# Editing a nanobody against a DUF2262 protein

The target is a DUF2262 domain-containing protein from Myroides, and the sequence used may represent just one domain. The binding site spans several β-strands and their adjoining loops, mixing hydrophobic side chains with many acidic ones.

Target sequence: MTITVKDFEVADYDQDVLQMDLAHGEEEITIAIHNMDDNLEGLLADVNTIVSDLQAFDQRGKRLIVDELYDAYCEDGSITDEAFMQGLNLISLYFTGDTAVEFMYEGGDLFGGHFLTIEMANGQFDDGVCIDG

Starting nanobody: EVQLVESGGGLVQAGGSLRLSCAASGSLSGTLYMGWYRQAPGKQRVVVASIFFLGYTMYSNSVKGRFTISRDNAKNTVYLQMNSLKPEDTAVYYCWLKKSRGPDYWGQGTQVTVSS

Backbone model:
């Protein structure tokens, strides 16, 4: 199945953003594209690349978050690596062009309700997890 | 080129309320977050509340149930309704905006002073 511009709607909060909901497991995530440079075809290609293997990209993203944050947040071993990872939920993907994608996660009470952002370019996650919000 | 202008700060008695406003202007496309940080004298600037572009909100534990963040998209403005104010809420409050693929932006700050 190929995602096209017809699957999107213009965001209420930003006229340059198109968004859609996508099923991911038993939940939904939001796919957003930032259409600034009249490169909608490129943005849709980037979306379809990630979505075609979303479960694998999500697992790689979660592994990065665990590798960066688990020791700092679970230093006394109160929860396992696997439990920490299972508490992460992908909520949105934000596409900005030139293969750039921001993956946004929530981790619930462990992070005080903050969101976690990791960035991908050209299919590779950058180092570092940003704790936002 | 984003400009953030805060208003609504001032002096208030404990138990009182204030409403802060932050009007954003300039190149706002691609905004991911808007929100409020505060800095008490001699302390680090810490998050108070934020609103994500999808509408999700976050509050620090110290303000949950007392403060409410909201957004008016037509005016590019976020508000912080601060109720049941305590002396420990005394700080300079900074509006904050984060764009995708860009720098964070900060307002000049507005002083909130809560007298006992």
């Amino acid at each position: 199945m190929t995602i096209t511009v017809k699957d999107f709607e213009v965001a209420d909060y930003d006229q340059d953003v198109l968004q859609m909901d996508l099923a991911h497991g038993e939940e939904e995530i939001t796919i957003a594209i930032h259409n600034m440079d009249d490169n909608l075809e490129g943005l849709l290609a980037d979306v379809n690349t990630i979505v075609s293997d979303l479960q694998a990209f999500d697992q790689r993203g979660k592994r990065l978050i665990v590798d960066e944050l688990y020791d700092a947040y679970c230093e006394d071993g109160s929860i396992t690596d696997e439990a920490f990872m299972q508490g992460l939920n992908l909520i949105s993907l934000y596409f900005t062009g030139d293969t750039a994608v921001e993956f946004m996660y929530e981790g619930g009470d462990l992070f005080g309700g903050h969101f976690l952002t990791i960035e991908m370019a050209n299919g590779q996650f950058d180092d570092g997890v940003c704790i936002d919000g | 080129e984003v400009q953030l202008v805060e208003s609504g700060g001032g002096l208030v008695q404990a138990g009182g309320s204030l409403r802060l406003s932050c009007a954003a202007s300039g190149s706002l496309s691609g905004t991911l977050y808007m929100g409020w940080y505060r800095q008490a004298p001699g302390k680090q600037r810490v998050v108070v509340a934020s609103i994500f572009f999808l509408g999700y909100t976050m509050y620090s534990n110290s303000v949950k149930g007392r403060f409410t963040i909201s957004r008016d998209n037509a005016k590019n403005t976020v508000y912080l309704q601060m109720n049941s104010l305590k002396p420990e809420d005394t700080a300079v409050y900074y509006c904050w905006l984060k764009k995708s693929r860009g720098p964070d932006y900060w307002g000049q700050g507005t002083q909130v002073t809560v007298s006992s």

All structures and changes in binding come from a computational model, not from measurement. Numbering runs sequentially along each chain, without an antibody numbering scheme. Each step edits the template, the best design so far, and is judged against it. All edits are in the binder, mostly in its binding loops, CDR1 to CDR3.

## Serine 50 to valine, phenylalanine 53 to asparagine, serine 100 to isoleucine

These edits to CDR2 and CDR3 are predicted to be harmful. In the template, Ser50 touches target Gly133, Phe53 rests against target Tyr13, Ala32 and Tyr94, and Ser100 hydrogen-bonds to target Glu102. The variant has no reliable placement. Losing an aromatic ring and a hydroxyl could both matter, and the template stays.

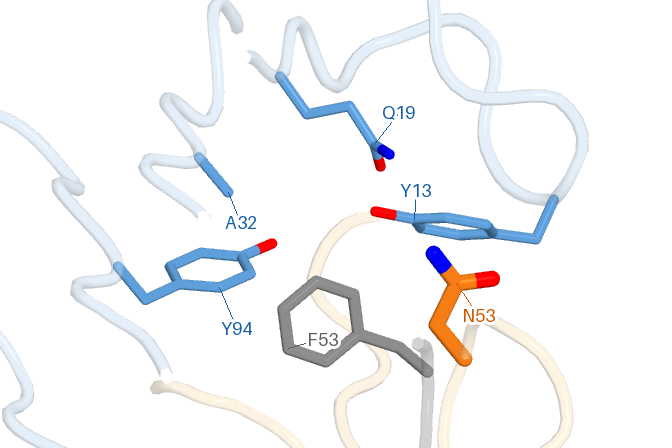
Phenylalanine 53 to asparagine, overlaid on the template's pose near target Tyr13, Ala32 and Tyr94, with the old side chain gray, the new one orange and target residues blue. In every panel, a dashed line is a polar contact in that particular model; the text goes by what most predictions agree on, which may be fewer bonds.

## Tyrosine 33 to asparagine, tyrosine 56 to lysine, methionine 58 to alanine

This combination is expected to help greatly, and it becomes the template. In CDR1, Asn33 replaces the ring's packing on target Met104, Phe115 and Asp132 with a hydrogen bond to Asp132. In CDR2, Lys56 still lies against target Ile91 and Phe115 and adds a salt bridge to Glu106. Ala58 shifts from target His114 and Gly133 to Gly113 and Phe115.

Binder Tyr37 also gains hydrogen bonds to the target backbone. Less bulk may let the surfaces fit more closely, though no single edit can take the credit.

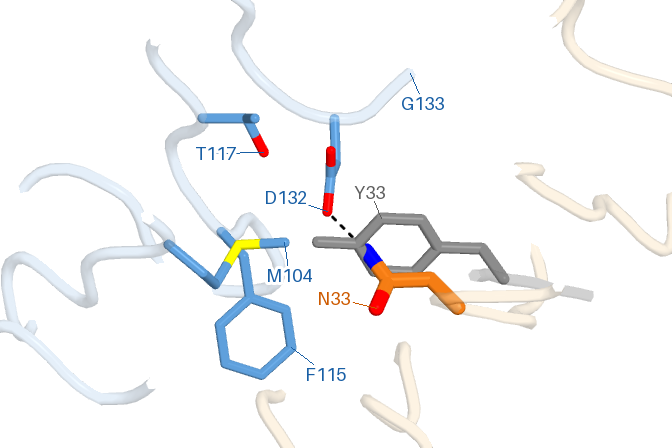
Tyrosine 33 to asparagine, with target Met104, Phe115 and Asp132.

## Glycine 102 to aspartate

The edit is expected to hurt, so the template stays. Neither residue at this CDR3 position keeps contact with the target, but nearby Ser100 loses its hydrogen bond to target Glu102. Aspartate may restrict the loop's shape or bring unwelcome charge toward an acidic surface.

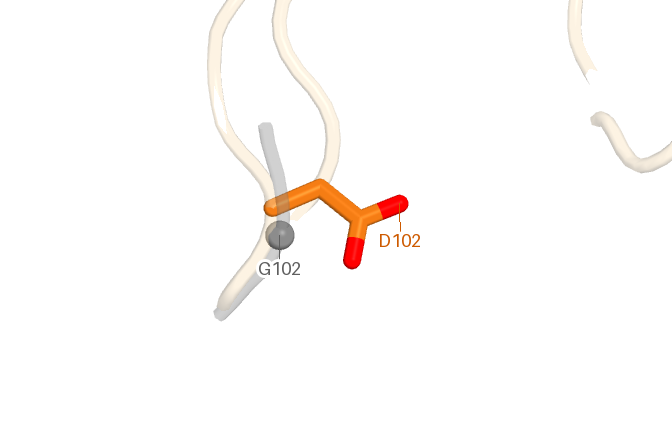
Glycine 102 to aspartate, with no target residue close enough to draw.

## Glycine 30 to isoleucine, threonine 31 to phenylalanine, phenylalanine 52 to alanine

Together these are predicted to be very harmful, and they are dropped. In the template's CDR1, the Gly30 backbone bonds to target Asp14, while Thr31 only grazes the surface. Phe52 in CDR2 covers target Ile91, Ser92, Met104 and Phe115. The variant cannot be placed with confidence, so crowding in CDR1 is only a possible cause.

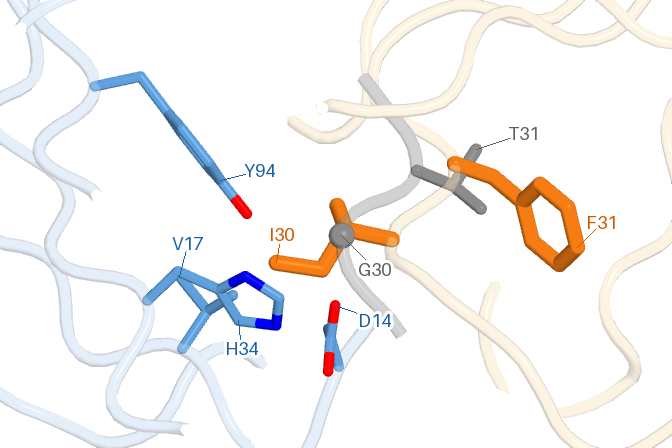
Glycine 30 to isoleucine and threonine 31 to phenylalanine, overlaid on the template's pose near target Asp14, His34 and Tyr94.

## Tyrosine 59 to valine, serine 100 to isoleucine, arginine 101 to glutamine

The model expects this set to hurt badly. In CDR2, position 59 loses its backbone hydrogen bond with target Gly113. In CDR3, Ile100 packs on target Tyr94, Thr96 and Glu102 but cannot replace serine's hydrogen bond to Glu102. Gln101 touches target Thr96 and gives up a backbone bond to Glu102. New contacts elsewhere, including a salt bridge from binder Lys98 to target Asp132, apparently fail to compensate. The template stays.

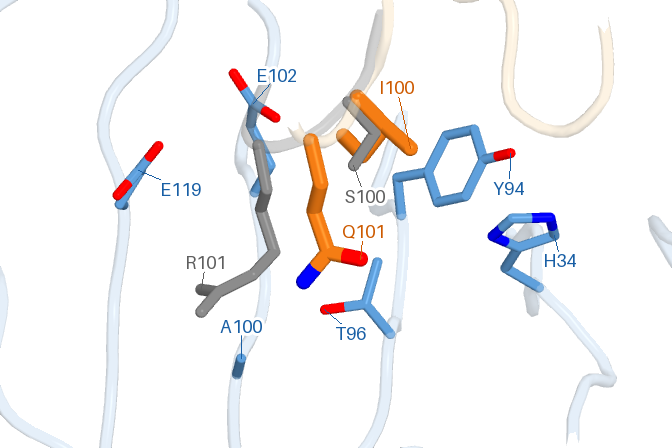
Serine 100 to isoleucine and arginine 101 to glutamine, with target Tyr94, Thr96 and Glu102.

## Phenylalanine 52 to lysine, lysine 98 to arginine, arginine 101 to proline

These edits are predicted to be severely harmful and are set aside. No dependable pose emerges. Lysine would put a charge on the largely hydrophobic patch under Phe52, and proline lacks the backbone NH that Arg101 could offer target Glu102. The template's Lys98, in CDR3, only brushes the target.

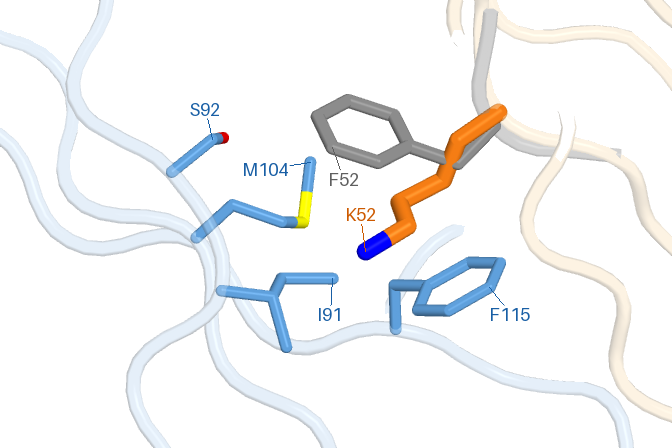
Phenylalanine 52 to lysine, overlaid on the template's pose near target Ile91, Met104 and Phe115.

## Serine 29 to tyrosine, lysine 56 to isoleucine, tryptophan 96 to asparagine

This trio is expected to hurt considerably, leaving the template unchanged. Ser29 in CDR1 hydrogen-bonds to target Asp14, Asp16 and His34, where tyrosine may be too large. The other edits remove Lys56's charge and the Trp96 ring, which in CDR3 rests on target Asp132 and Gly133. The variant's position is too uncertain to show which loss matters most.

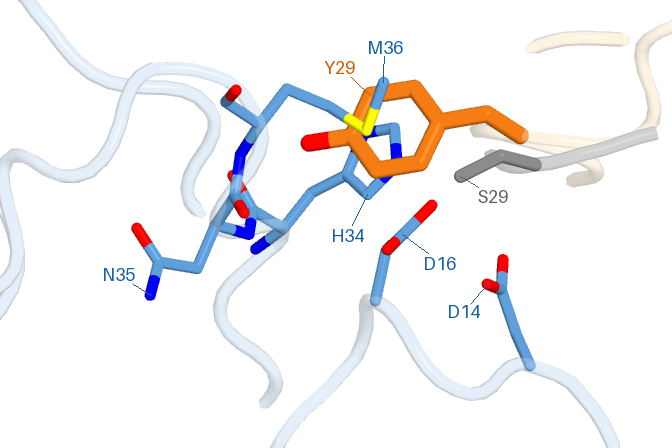
Serine 29 to tyrosine, overlaid on the template's pose near target Asp14, Asp16 and His34.

## Asparagine 33 to valine, phenylalanine 52 to serine, lysine 98 to arginine

The combination is predicted to be helpful and is carried forward. Val33 trades the hydrogen bond to target Asp132 for packing against it and Phe115. Ser52 retains only the Phe115 contact, while neighboring Phe53 picks up target Ser92. Arg98 forms salt bridges with target Glu102 and Asp132, hydrogen-bonds to Thr117 and touches Cys130.

Arginine's broad, charged tip can engage several partners, which plausibly contributes. The same edit appeared in an unfavorable set earlier, showing how little a group's outcome says about each member.

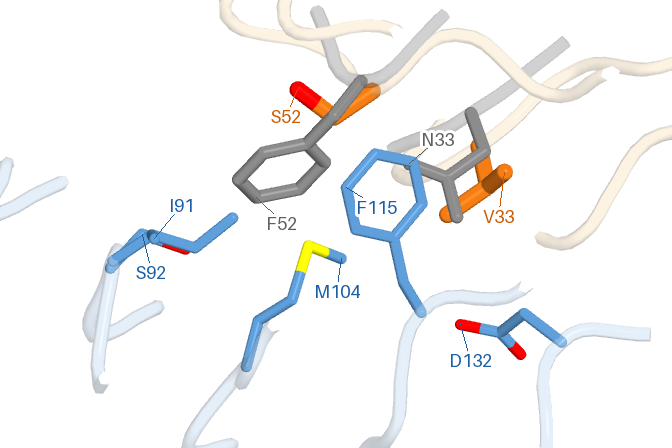
Phenylalanine 52 to serine and asparagine 33 to valine, with target Met104, Phe115 and Asp132.

## Serine 29 to leucine

On its own, this edit is predicted to be very harmful, and serine stays. The variant has no trustworthy pose. Leucine cannot hydrogen-bond through its side chain to target Asp14, Asp16 or His34, and its bulk probably suits this polar spot poorly.

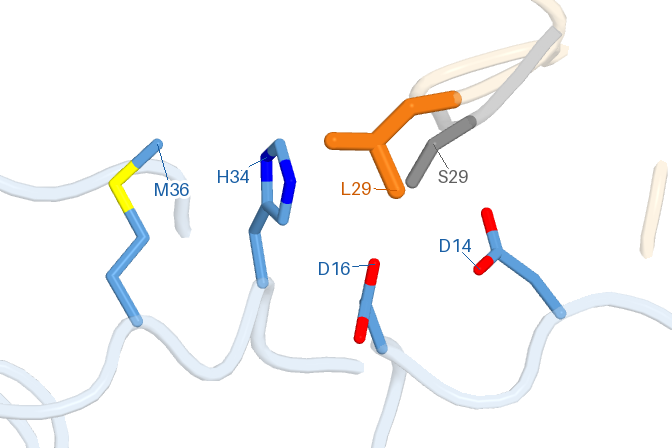
Serine 29 to leucine, with target Asp14, Asp16 and His34.

## Leucine 54 to asparagine

This CDR2 edit is expected to help, and it joins the template. Leucine merely packs against target Thr30, whereas asparagine also hydrogen-bonds to it. A similarly sized amide seems a better partner for threonine's hydroxyl. Binder Phe53 now reaches Thr30 too, and framework Asn73 bonds to target Asp12.

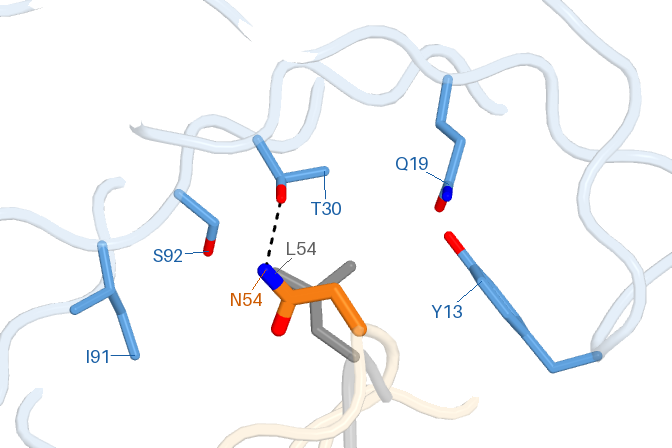
Leucine 54 to asparagine, with target Thr30, Ile91 and Ser92.

## Leucine 28 to isoleucine

The swap is predicted to be harmless but brings no gain, so it is not kept. Leu28 in CDR1 only skims target Asp14, and isoleucine makes no lasting contact. Binder Val33 loses touch with target Asp132, apparently at little cost.

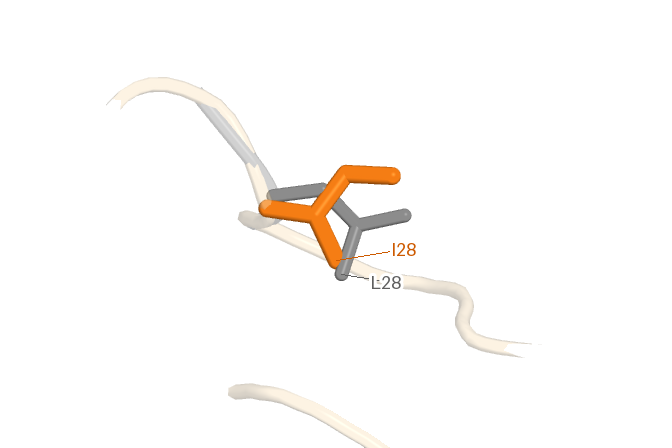
Leucine 28 to isoleucine, with no target residue near enough to show.

## Leucine 28 to isoleucine, leucine 32 to isoleucine, aspartate 104 to glutamate

These conservative edits are predicted to be helpful, and all three enter the template. Ile32 in CDR1 keeps leucine's contact with target Tyr94 and adds Met104. Ile28 and CDR3's Glu104 make only glancing contacts, while Arg101 gains packing on target Ala100. Since Ile28 alone was neutral, better hydrophobic packing at position 32 is a reasonable but unproven explanation.

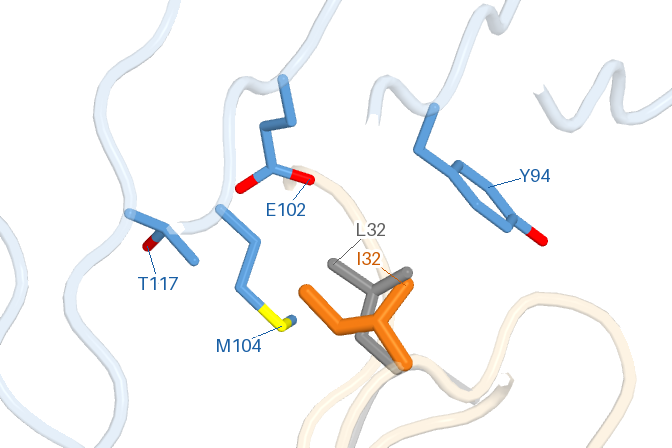
Leucine 32 to isoleucine, with target Tyr94 and Met104.

## Serine 29 to glycine

Removing the side chain is expected to hurt badly, and the edit is rejected. The hydrogen bonds to target Asp14, Asp16 and His34 disappear, as does binder Asn73's bond to target Asp12. Glycine adds no bulk, so its result alongside leucine's suggests that the hydroxyl itself matters.

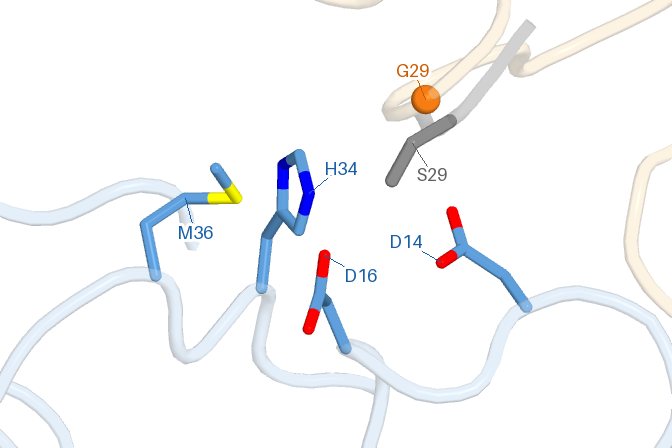
Serine 29 to glycine, with target Asp14, Asp16 and His34.

## Serine 29 to leucine, tyrosine 59 to serine, arginine 98 to lysine

The set is predicted to be highly harmful and is discarded. No convincing complex forms in the model. Leu29 alone did as much, so little can be learned about Tyr59, whose backbone bonds to target Gly113, or Arg98, which now contacts target Thr117 and Cys130.

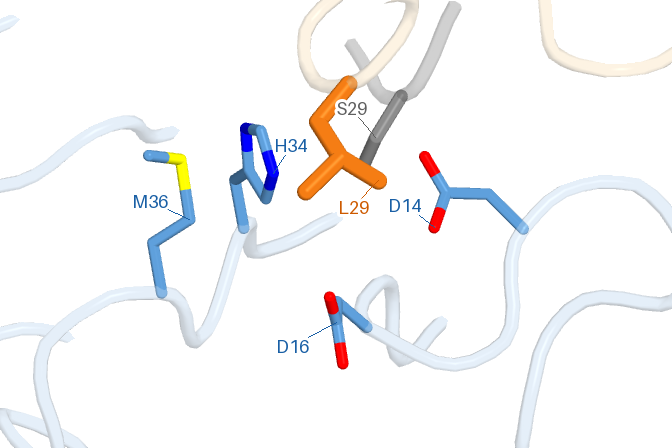
Serine 29 to leucine, beside target Asp14, Asp16, His34 and Met36.

## Glycine 30 to serine, serine 50 to aspartate, arginine 101 to proline

These edits are expected to hurt greatly, and the template stands. The variant lacks a well-defined pose. In the template, Gly30 bonds to target Asp14 and Ser50 to the backbone of target Gly113. Arg101 bonds to target Glu102 and forms a salt bridge with Glu119. Adding an acid and removing a base may both disfavor this acidic surface.

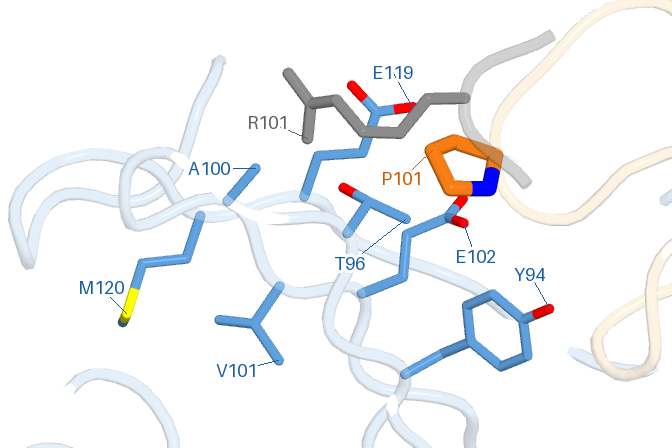
Arginine 101 to proline, overlaid on the template's pose near target Ala100, Glu102 and Glu119.

## Lysine 56 to arginine, threonine 57 to leucine, arginine 98 to lysine

This set is predicted to be very harmful and is not kept. The nanobody adopts a different pose. Position 56 leaves target Ile91 and Phe115 to bond with Asp14, Asp16 and His34. Position 57 loses its faint contact with Phe115, and Lys98 abandons target Thr117 and Cys130. New salt bridges evidently need not outweigh the interface they replace.

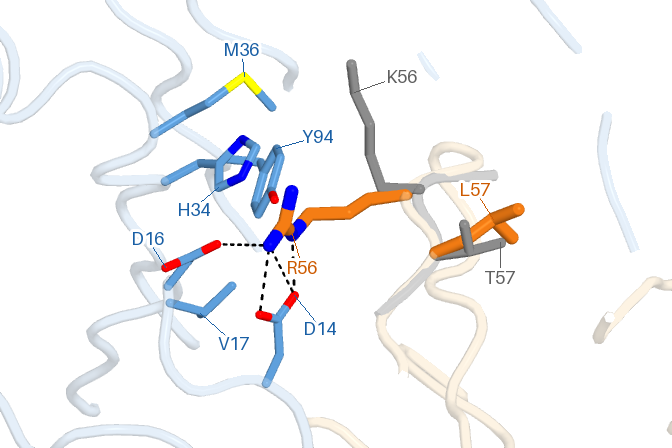
Lysine 56 to arginine and threonine 57 to leucine, with the old binder overlaid on the new pose near target Asp14, Asp16 and His34.

## What the target wants from a binder

The best design carries Ile28, Ile32, Val33, Ser52, Asn54, Lys56, Ala58, Arg98 and Glu104. Its interface is modelled with confidence, and its predicted binding is far better than the starting nanobody's.

Final nanobody: EVQLVESGGGLVQAGGSLRLSCAASGSISGTIVMGWYRQAPGKQRVVVASISFNGKTAYSNSVKGRFTISRDNAKNTVYLQMNSLKPEDTAVYYCWLRKSRGPEYWGQGTQVTVSS

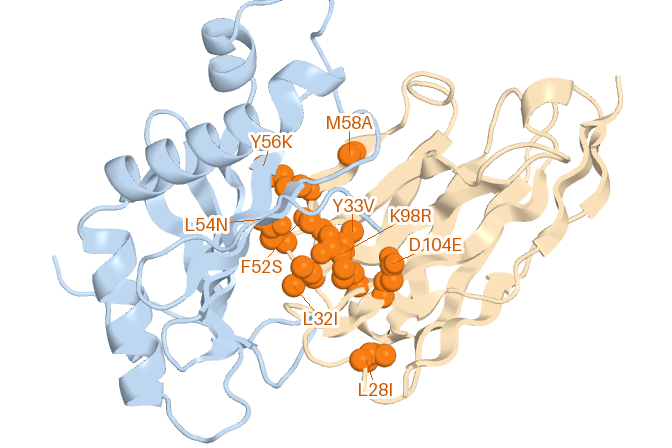
The final complex, with the target pale blue, the binder pale orange and side chains that differ from the start as orange spheres.

The predictions most clearly favor hydrogen-bonding side chains at two binder positions tested alone: Ser29, facing target Asp14, Asp16 and His34, and Asn54, facing target Thr30.

Evidence from combined edits favors compact residues at binder positions 33, 50, 52 and 58 around target Phe115, with Lys56 alongside. Binder Ile32 and Phe53 supply hydrophobic packing around target Tyr94. In CDR3, the favored arrangement has Arg98 meeting target Thr117, Ser100 bonding to Glu102 and Arg101 pairing with Glu119.

The predictions argue against replacing Ser29 or putting aspartate at binder position 102. Less certainly, they disfavor proline at 101, isoleucine at 100 and changes to Gly30 or Tyr59, all of which risk hydrogen bonds across the interface.